The target is a DUF1652 domain-containing protein from Pseudomonas.

Target sequence: MALNHSEIERLFAKHMPICSCQAKSHDDGTTTLRFTHRDTHDTLTLDAMPDGQLQTERSIQRLCLTLEGEFTSLLARRDAPASRHG

Starting nanobody, numbered sequentially along the chain: EVQLVESGGGLVQAGGSLRLSCVASGISVSDKILAWYRQPPGNERDWVATIVGDSTHYADSVKGRFTVSRDNAKNTLYLQMNSLEPEDTATYYCWDVVRQIWGQGTLVTVSS

Modelled complex:
């Protein structure tokens, strides 16, 4: 059974509570996910997330395990001085 | 520094096949969420395919004709394109979904 965007947002927040999540589905079979870090307010946007990865709590939970390490590393790198003013 | 470099584009007849490559440096492709996009001449970029772990996903317009895969030893993502049609003409881009990094693109032209 497919999840609507509110359920997707809730499940990401449940399994990755350091961030809030906004989901916007598209006609091409993908969803854009925007994560906002609750403390720093930094954002990370994932385009091209296939709807097939967002259909169950289990698949979202597995995706959160993959993303948690990536978010911590990417947010730390974004605070590095070399990249702030581009 | 993370870079993605696409290659393998060219001119091909309708009904033909091409395999595109995206060679990564600065990251390992084995544990990344990676996608292929394409930009037809004069149009916006369109999603083609995404690979997440061992799971592959495709736009309806390419299902059954295109296959994405990765070769961890060569640190390369592939897009195998079969049964090509003129509508597949575009510059094809590799995209790291999490890092939001594009490659330079590789042009595929499908002639009728």
């Amino acid at each position: 059974m497919a999840l609507n965007h509110s359920e997707i947002e809730r499940l990401f927040a449940k399994h990755m509570p350091i961030c809030s999540c906004q989901a916007k589905s598209h006609d091409d079979g993908t969803t854009t996910l925007r994560f906002t870090h609750r403390d720093t307010h930094d954002t990370l946007t994932l385009d091209a997330m296939p709807d097939g990865q967002l259909q169950t709590e289990r698949s979202i939970q597995r995706l959160c395990l993959t993303l948690e390490g990536e978010f911590t590393s990417l947010l730390a790198r974004r605070d590095a001085p070399a990249s702030r003013h581009g | 520094e993370v870079q993605l470099v696409e290659s393998g584009g060219g001119l091909v007849q309708a009904g033909g096949s091409l395999r595109l490559s995206c060679v990564a440096s600065g990251i390992s492709v084995s544990d990344k969420i990676l996608a292929w996009y394409r930009q037809p001449p004069g149009n916006e970029r369109d999603w083609v395919a995404t690979i997440v772990g061992d799971s592959t996903h495709y736009a309806d317009s390419v299902k059954g004709r295109f296959t994405v895969s990765r070769d961890n030893a060569k640190n390369t993502l592939y897009l195998q394109m079969n049964s090509l049609e003129p509508e597949d003409t575009a510059t094809y881009y590799c995209w790291d979904v999490v890092r939001q990094i594009w490659g330079q693109g590789t042009l595929v032209t499908v002639s009728s």

All structures and outcomes described here were computed by a model, not measured in an experiment.

## Variant 1: positions 50 and 52

T50F + V52Y, in the binder's CDR2, was expected to be a much weaker binder than the starting design. Binder T50 had hydrogen-bonded to the backbone of target A48 and rested against target P50, while binder V52 lay against target Q53. The variant had no reliable bound pose. Phenylalanine cannot make threonine's side-chain hydrogen bond, and two aromatic rings may have crowded a surface that suited small residues.

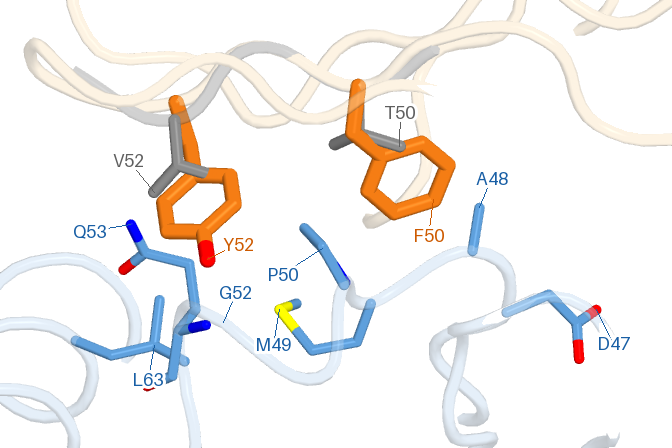
T50F + V52Y laid onto the earlier pose near target A48, P50 and Q53, with old side chains gray, new ones orange and target residues blue. Each close-up shows one of several predicted models, with close polar atoms joined by dashes; only those that persist from model to model count as bonds in the text.

## Variant 2: positions 97 and 99

The CDR3 swaps V97I + R99Y gave what was expected to be a weaker binder than the running best, still the starting design. Binder V97 had touched target L46, and binder R99 had formed a salt bridge with target E70. The new complex could not be modelled with confidence. Tyrosine offers no positive charge to a glutamate, a plausible cost, although the larger isoleucine may also have mattered.

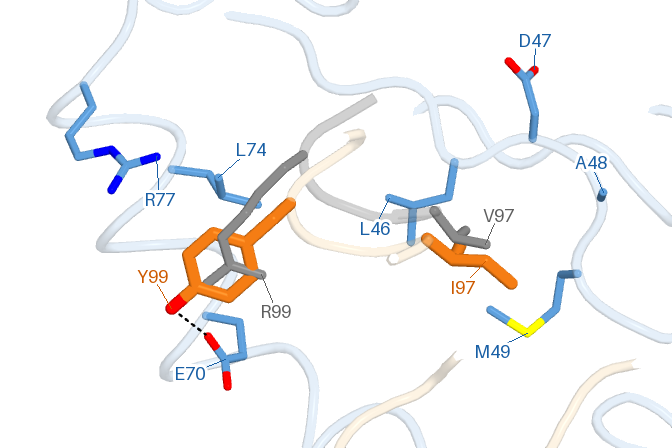
V97I + R99Y, shown with target L46, A48 and E70.

## Variant 3: positions 98 and 99

With V98L + R99K, again in CDR3, the nanobody was expected to bind much more weakly. Binder V98 had nestled against target L46 and E70, next to the salt bridge from binder R99. No dependable pose emerged. Both swaps conserved the general chemistry, so shape may have been the problem: leucine branches farther out than valine, and lysine lacks arginine's broad guanidinium group.

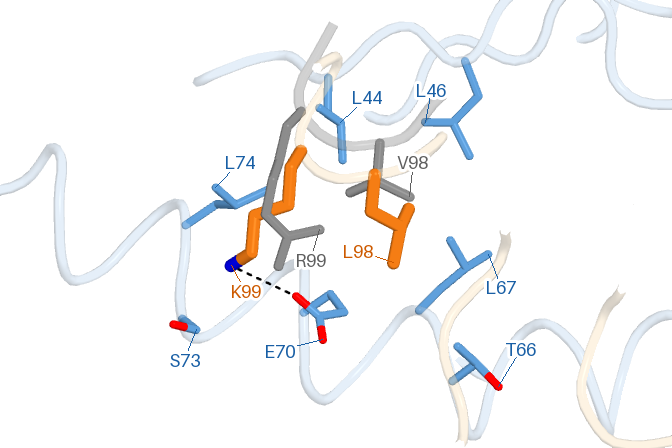
V98L + R99K among target L44, L46 and E70.

## Variant 4: positions 28 and 100

S28T + Q100K was expected to be a stronger binder and became the running best. Binder position 28, in CDR1, had no consistent target contact as either residue. In CDR3, K100 kept the hydrogen bond that Q100 had made to the backbone of target T45. Binder V98 gained contact with target L44, while the framework lost some: Y37 with target A48, and W47 with target D28 and T30. A positive charge near target D47 could have helped, but these contacts did not clearly explain the gain.

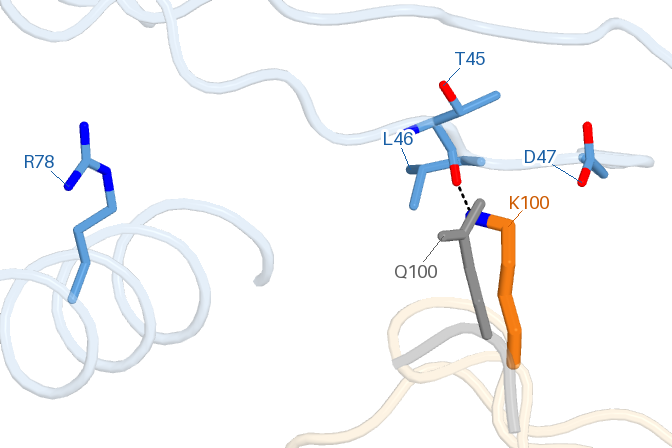
Q100K beside target T45, L46 and D47.

## Variant 5: positions 33 and 50

A much weaker binder was expected from I33L + T50M. In the running best, binder I33 of CDR1 leaned on target T66 in a helix, and binder T50 on target P50 in a loop. The variant's placement was uncertain. Each swap replaced a side chain that branches close to the backbone with a more flexible one, and either may have spoiled a close fit.

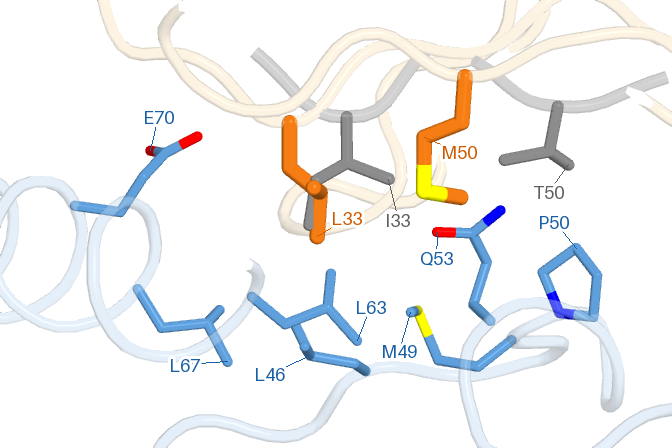
I33L + T50M near target M49, P50 and L63.

## Variant 6: position 97

V97Q alone was expected to make a stronger binder, and it was carried forward. Binder V97 had by then only grazed target T45, L46 and D47. The longer glutamine reached the backbone of target A48 and hydrogen-bonded to it, although binder V98 lost its contact with target L44. The gain probably came from giving an exposed backbone group a polar partner, which valine's side chain could not be.

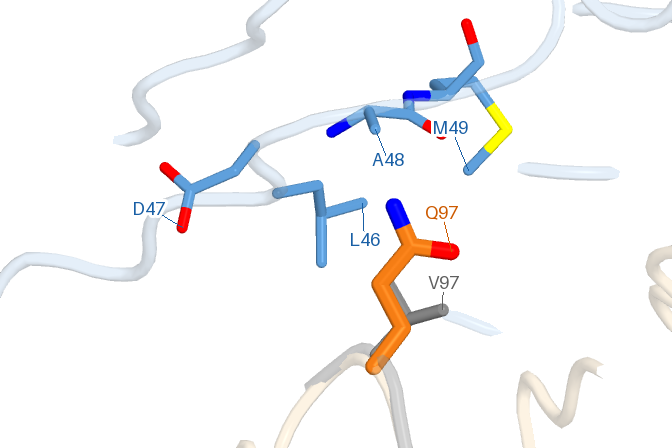
V97Q alongside target L46, D47 and A48.

## Variant 7: positions 97 and 100

Q97I + K100Q was expected to be a much weaker binder than the new running best. Binder I97 sat against target L46 but gave up the hydrogen bond to target A48. Binder Q100 still bonded to the backbone of target T45, but lacked the salt bridge with target D47 that K100 made in the running best. Binder I33 gained contact with target L67. The added hydrophobic packing apparently did not make up for the lost polar interactions.

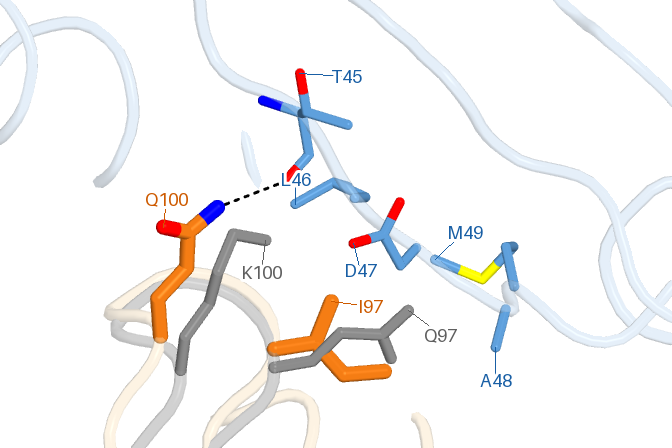
Q97I + K100Q along target T45 to M49.

## Variant 8: positions 98 and 99

For V98S + R99Q, the expectation was a much weaker binder. Both original CDR3 residues had engaged target E70, V98 by packing and R99 through its salt bridge. The model found no convincing pose for the variant. Serine offers less nonpolar surface and glutamine has no charge, so the pair may have loosened both holds on this helix.

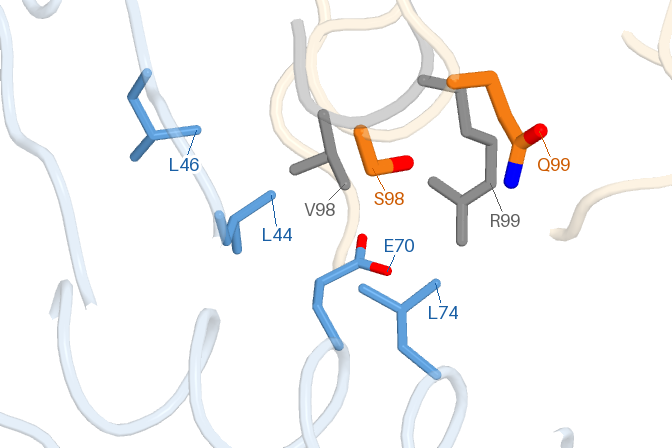
V98S + R99Q laid onto the earlier pose near target L44, L46 and E70.

## Variant 9: positions 32 and 33

In CDR1, K32E + I33V produced what was expected to be a much weaker binder. Binder K32 had lain against target E70, and binder I33 against target M49 and T66. No trustworthy complex was predicted. A glutamate facing another glutamate would tend to be repelled, and valine fills less space than isoleucine, but the two effects could not be separated.

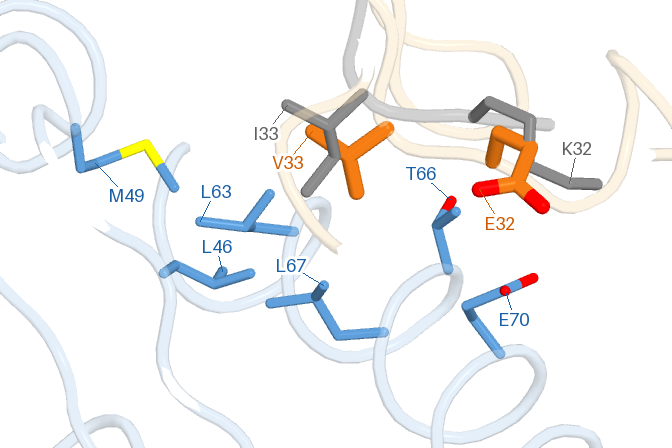
K32E + I33V with target M49, T66 and E70.

## Variant 10: position 57

The single CDR2 swap H57N was expected to yield a weaker binder. Binder H57 had covered target P50, G52 and Q53 and hydrogen-bonded to Q53. Asparagine still touched target G52 and Q53, but lost both the proline contact and the hydrogen bond. New contacts arose from binder I33, V52 and S55 to target L67, L63 and R62, respectively, without offsetting the swap. Histidine's ring seemed useful for combining a flat packing face with a polar edge.

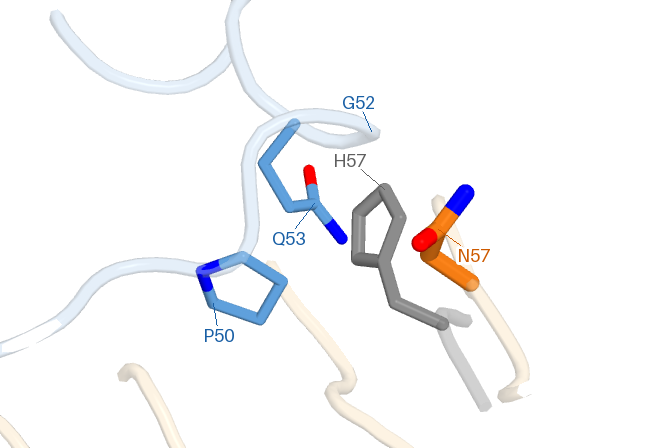
H57N facing target P50, G52 and Q53.

## Variant 11: position 32

On its own, K32T was expected to make the nanobody a much weaker binder. The CDR1 lysine had rested on target E70, and with threonine there was no reliable pose. Although no salt bridge had been modelled for binder K32, its reach and positive charge may both have suited this acidic spot, a reading that also fitted the variant containing K32E.

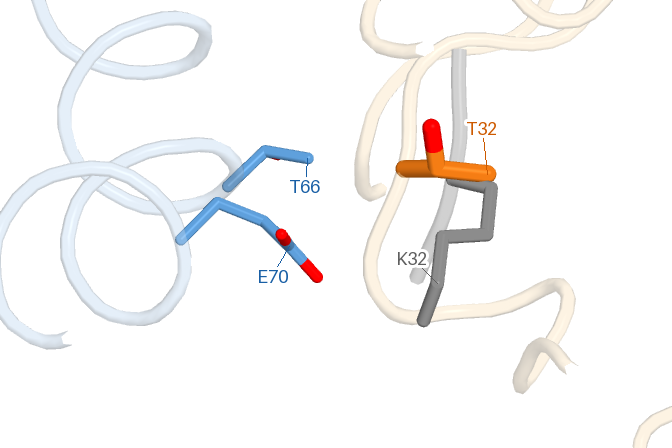
K32T near target T66 and E70.

## Variant 12: positions 97 and 100

Q97V + K100Q, which restored the starting CDR3, was expected to be a much weaker binder than the running best. Binder V97 touched target L46 but made no bond to target A48, and Q100 held the backbone of target T45 without bridging to D47. Earlier packing returned, from binder Y37, W47 and V98 to target A48, T30 and L46, respectively, while binder D54 lost a salt bridge with target R62. As in variant 7, polar interactions appeared to count for more here than extra packing.

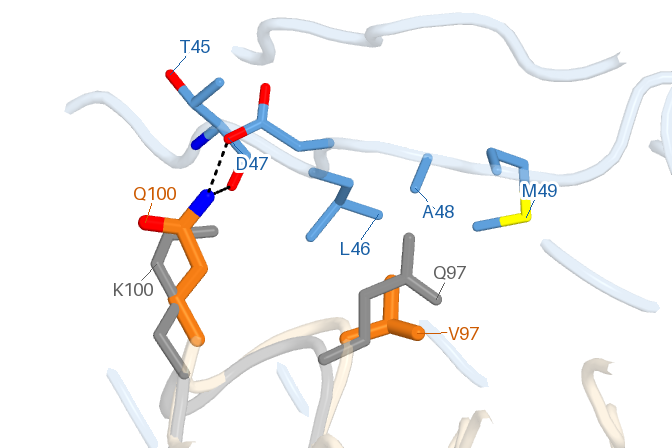
Q97V + K100Q beside target T45, L46, D47 and A48.

## Variant 13: positions 54 and 57

Two CDR2 tyrosines, D54Y + H57Y, were expected to give a much weaker binder. Binder Y54 lost the aspartate's salt bridge with target R62 and found no lasting contact. Binder Y57 retained only packing against target Q53. Binder I33, T50 and V52 also came away from target M49, P50 and Q53, respectively, though Q97 gained a hydrogen bond to the backbone of target D47. The spread of losses suggested that the added bulk had displaced CDR2.

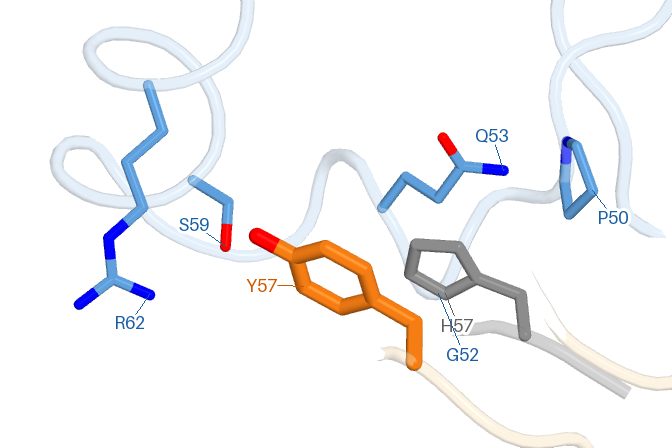
H57Y with target P50, G52, Q53 and R62.

## Variant 14: positions 31 and 55

D31G + S55D was expected to be a stronger binder and took over as the running best. Binder position 31, in CDR1, only brushed target T66 and E70 before and after. In CDR2, S55 had hardly reached target Q53, whereas D55 hydrogen-bonded to it, packed against it and target R62, and replaced binder D54 as the salt-bridge partner of R62. Binder I33 gained contact with target L46, and binder V52 with target M49 and L63. The new aspartate offered the most visible explanation, but removing a negative charge near target E70 could also have helped.

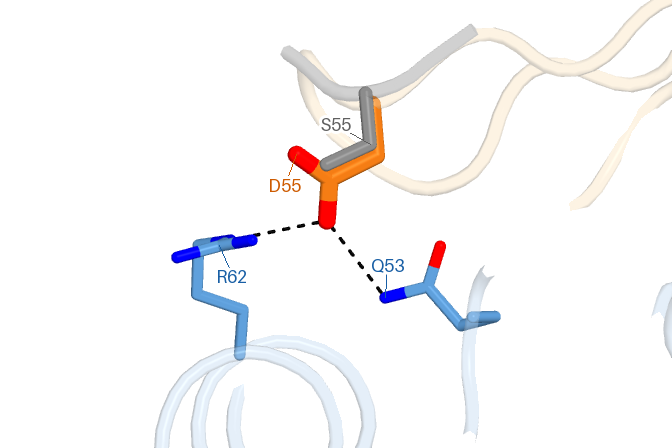
S55D next to target Q53 and R62.

## Variant 15: position 32

K32H left the nanobody a weaker expected binder than that running best. Histidine kept the lysine's packing on target E70 and even added a hydrogen bond to it, while binder Q97 lost contact with target L46. Histidine is mostly uncharged at neutral pH, so the result suggested, in line with the glutamate and threonine variants, that positive charge mattered at this position.

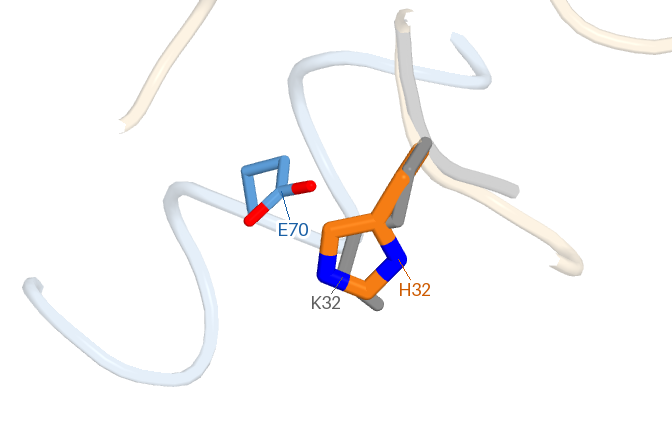
K32H against target E70.

## Variant 16: positions 55 and 100

Restoring two starting residues with D55S + K100Q was expected to make a much weaker binder. Binder D55 had engaged target Q53 and R62, and binder K100 had engaged target T45 and D47. The variant could not be placed with confidence. Each swap removed the charge behind a salt bridge, one in CDR2 and one in CDR3, and the combined loss probably undermined the pose.

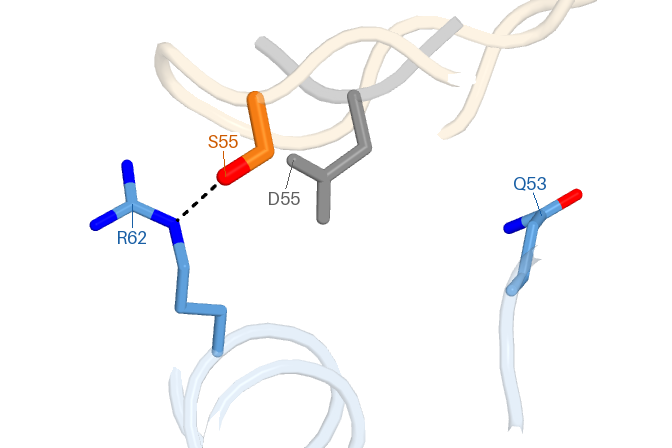
D55S near target Q53 and R62.

## Variant 17: positions 53 and 55

From G53R + D55N, both in CDR2, a weaker binder was expected. Binder G53 had scarcely met target T66, and the new arginine lay against target R62. Binder N55 preserved the hydrogen bond to target Q53 but lost the aspartate's packing and its salt bridge with R62. Binder Q97 gained a hydrogen bond to the backbone of target D47. Removing a negative charge and adding a positive one beside a target arginine was the likely cost.

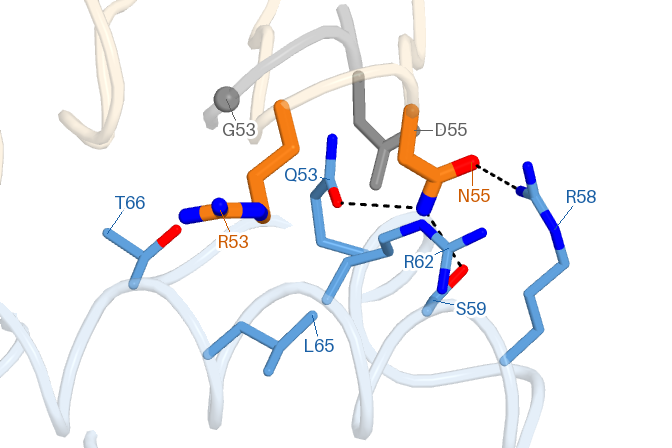
G53R + D55N with target Q53, R62 and T66.

## The overall best

Variant 14 was the overall best, carrying S28T + D31G + S55D + V97Q + Q100K. It had a confidently modelled interface and was expected to be a much stronger binder than the starting design.

Final sequence: EVQLVESGGGLVQAGGSLRLSCVASGITVSGKILAWYRQPPGNERDWVATIVGDDTHYADSVKGRFTVSRDNAKNTLYLQMNSLEPEDTATYYCWDQVRKIWGQGTLVTVSS

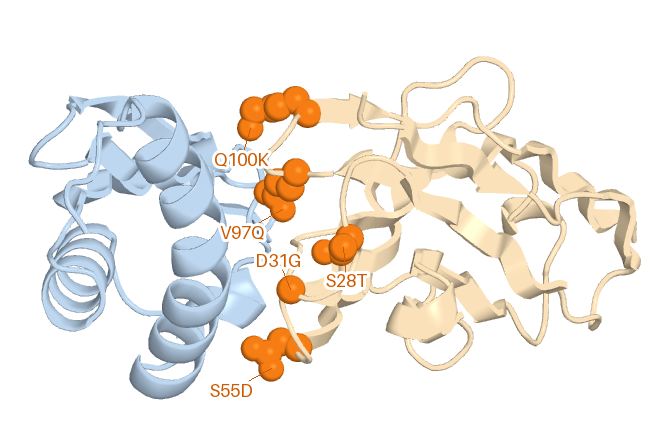
The whole final complex, with the target pale blue, the binder pale orange and side chains that differ from the start as orange spheres.

## What the target wants

The predictions favored complementary charges at three target sites: binder D55 for target R62, binder K100 for target D47, and binder R99, with K32 alongside, for target E70. K32 was tested by single swaps, while the case for the others rested on contacts and paired swaps.

They also favored long polar side chains along the target's T45 to A48 backbone, where binder Q97 and K100 made hydrogen bonds. At binder position 57 they favored histidine, which covered target P50 and G52 and bonded to target Q53.

Compact, branched residues supplied much of the packing. Binder I33 met target L46, M49 and T66; binder V52 met target M49, Q53 and L63; and binder V98 met target L44 and E70. Binder T50 joined framework W47 against target P50.

The predictions argued against adding aromatic bulk to CDR2, reshaping these small packing residues, neutralizing the charged positions, or placing like charges next to target R62 or E70. Much of that evidence came from paired swaps, so it weighed against those combinations more firmly than against any one residue.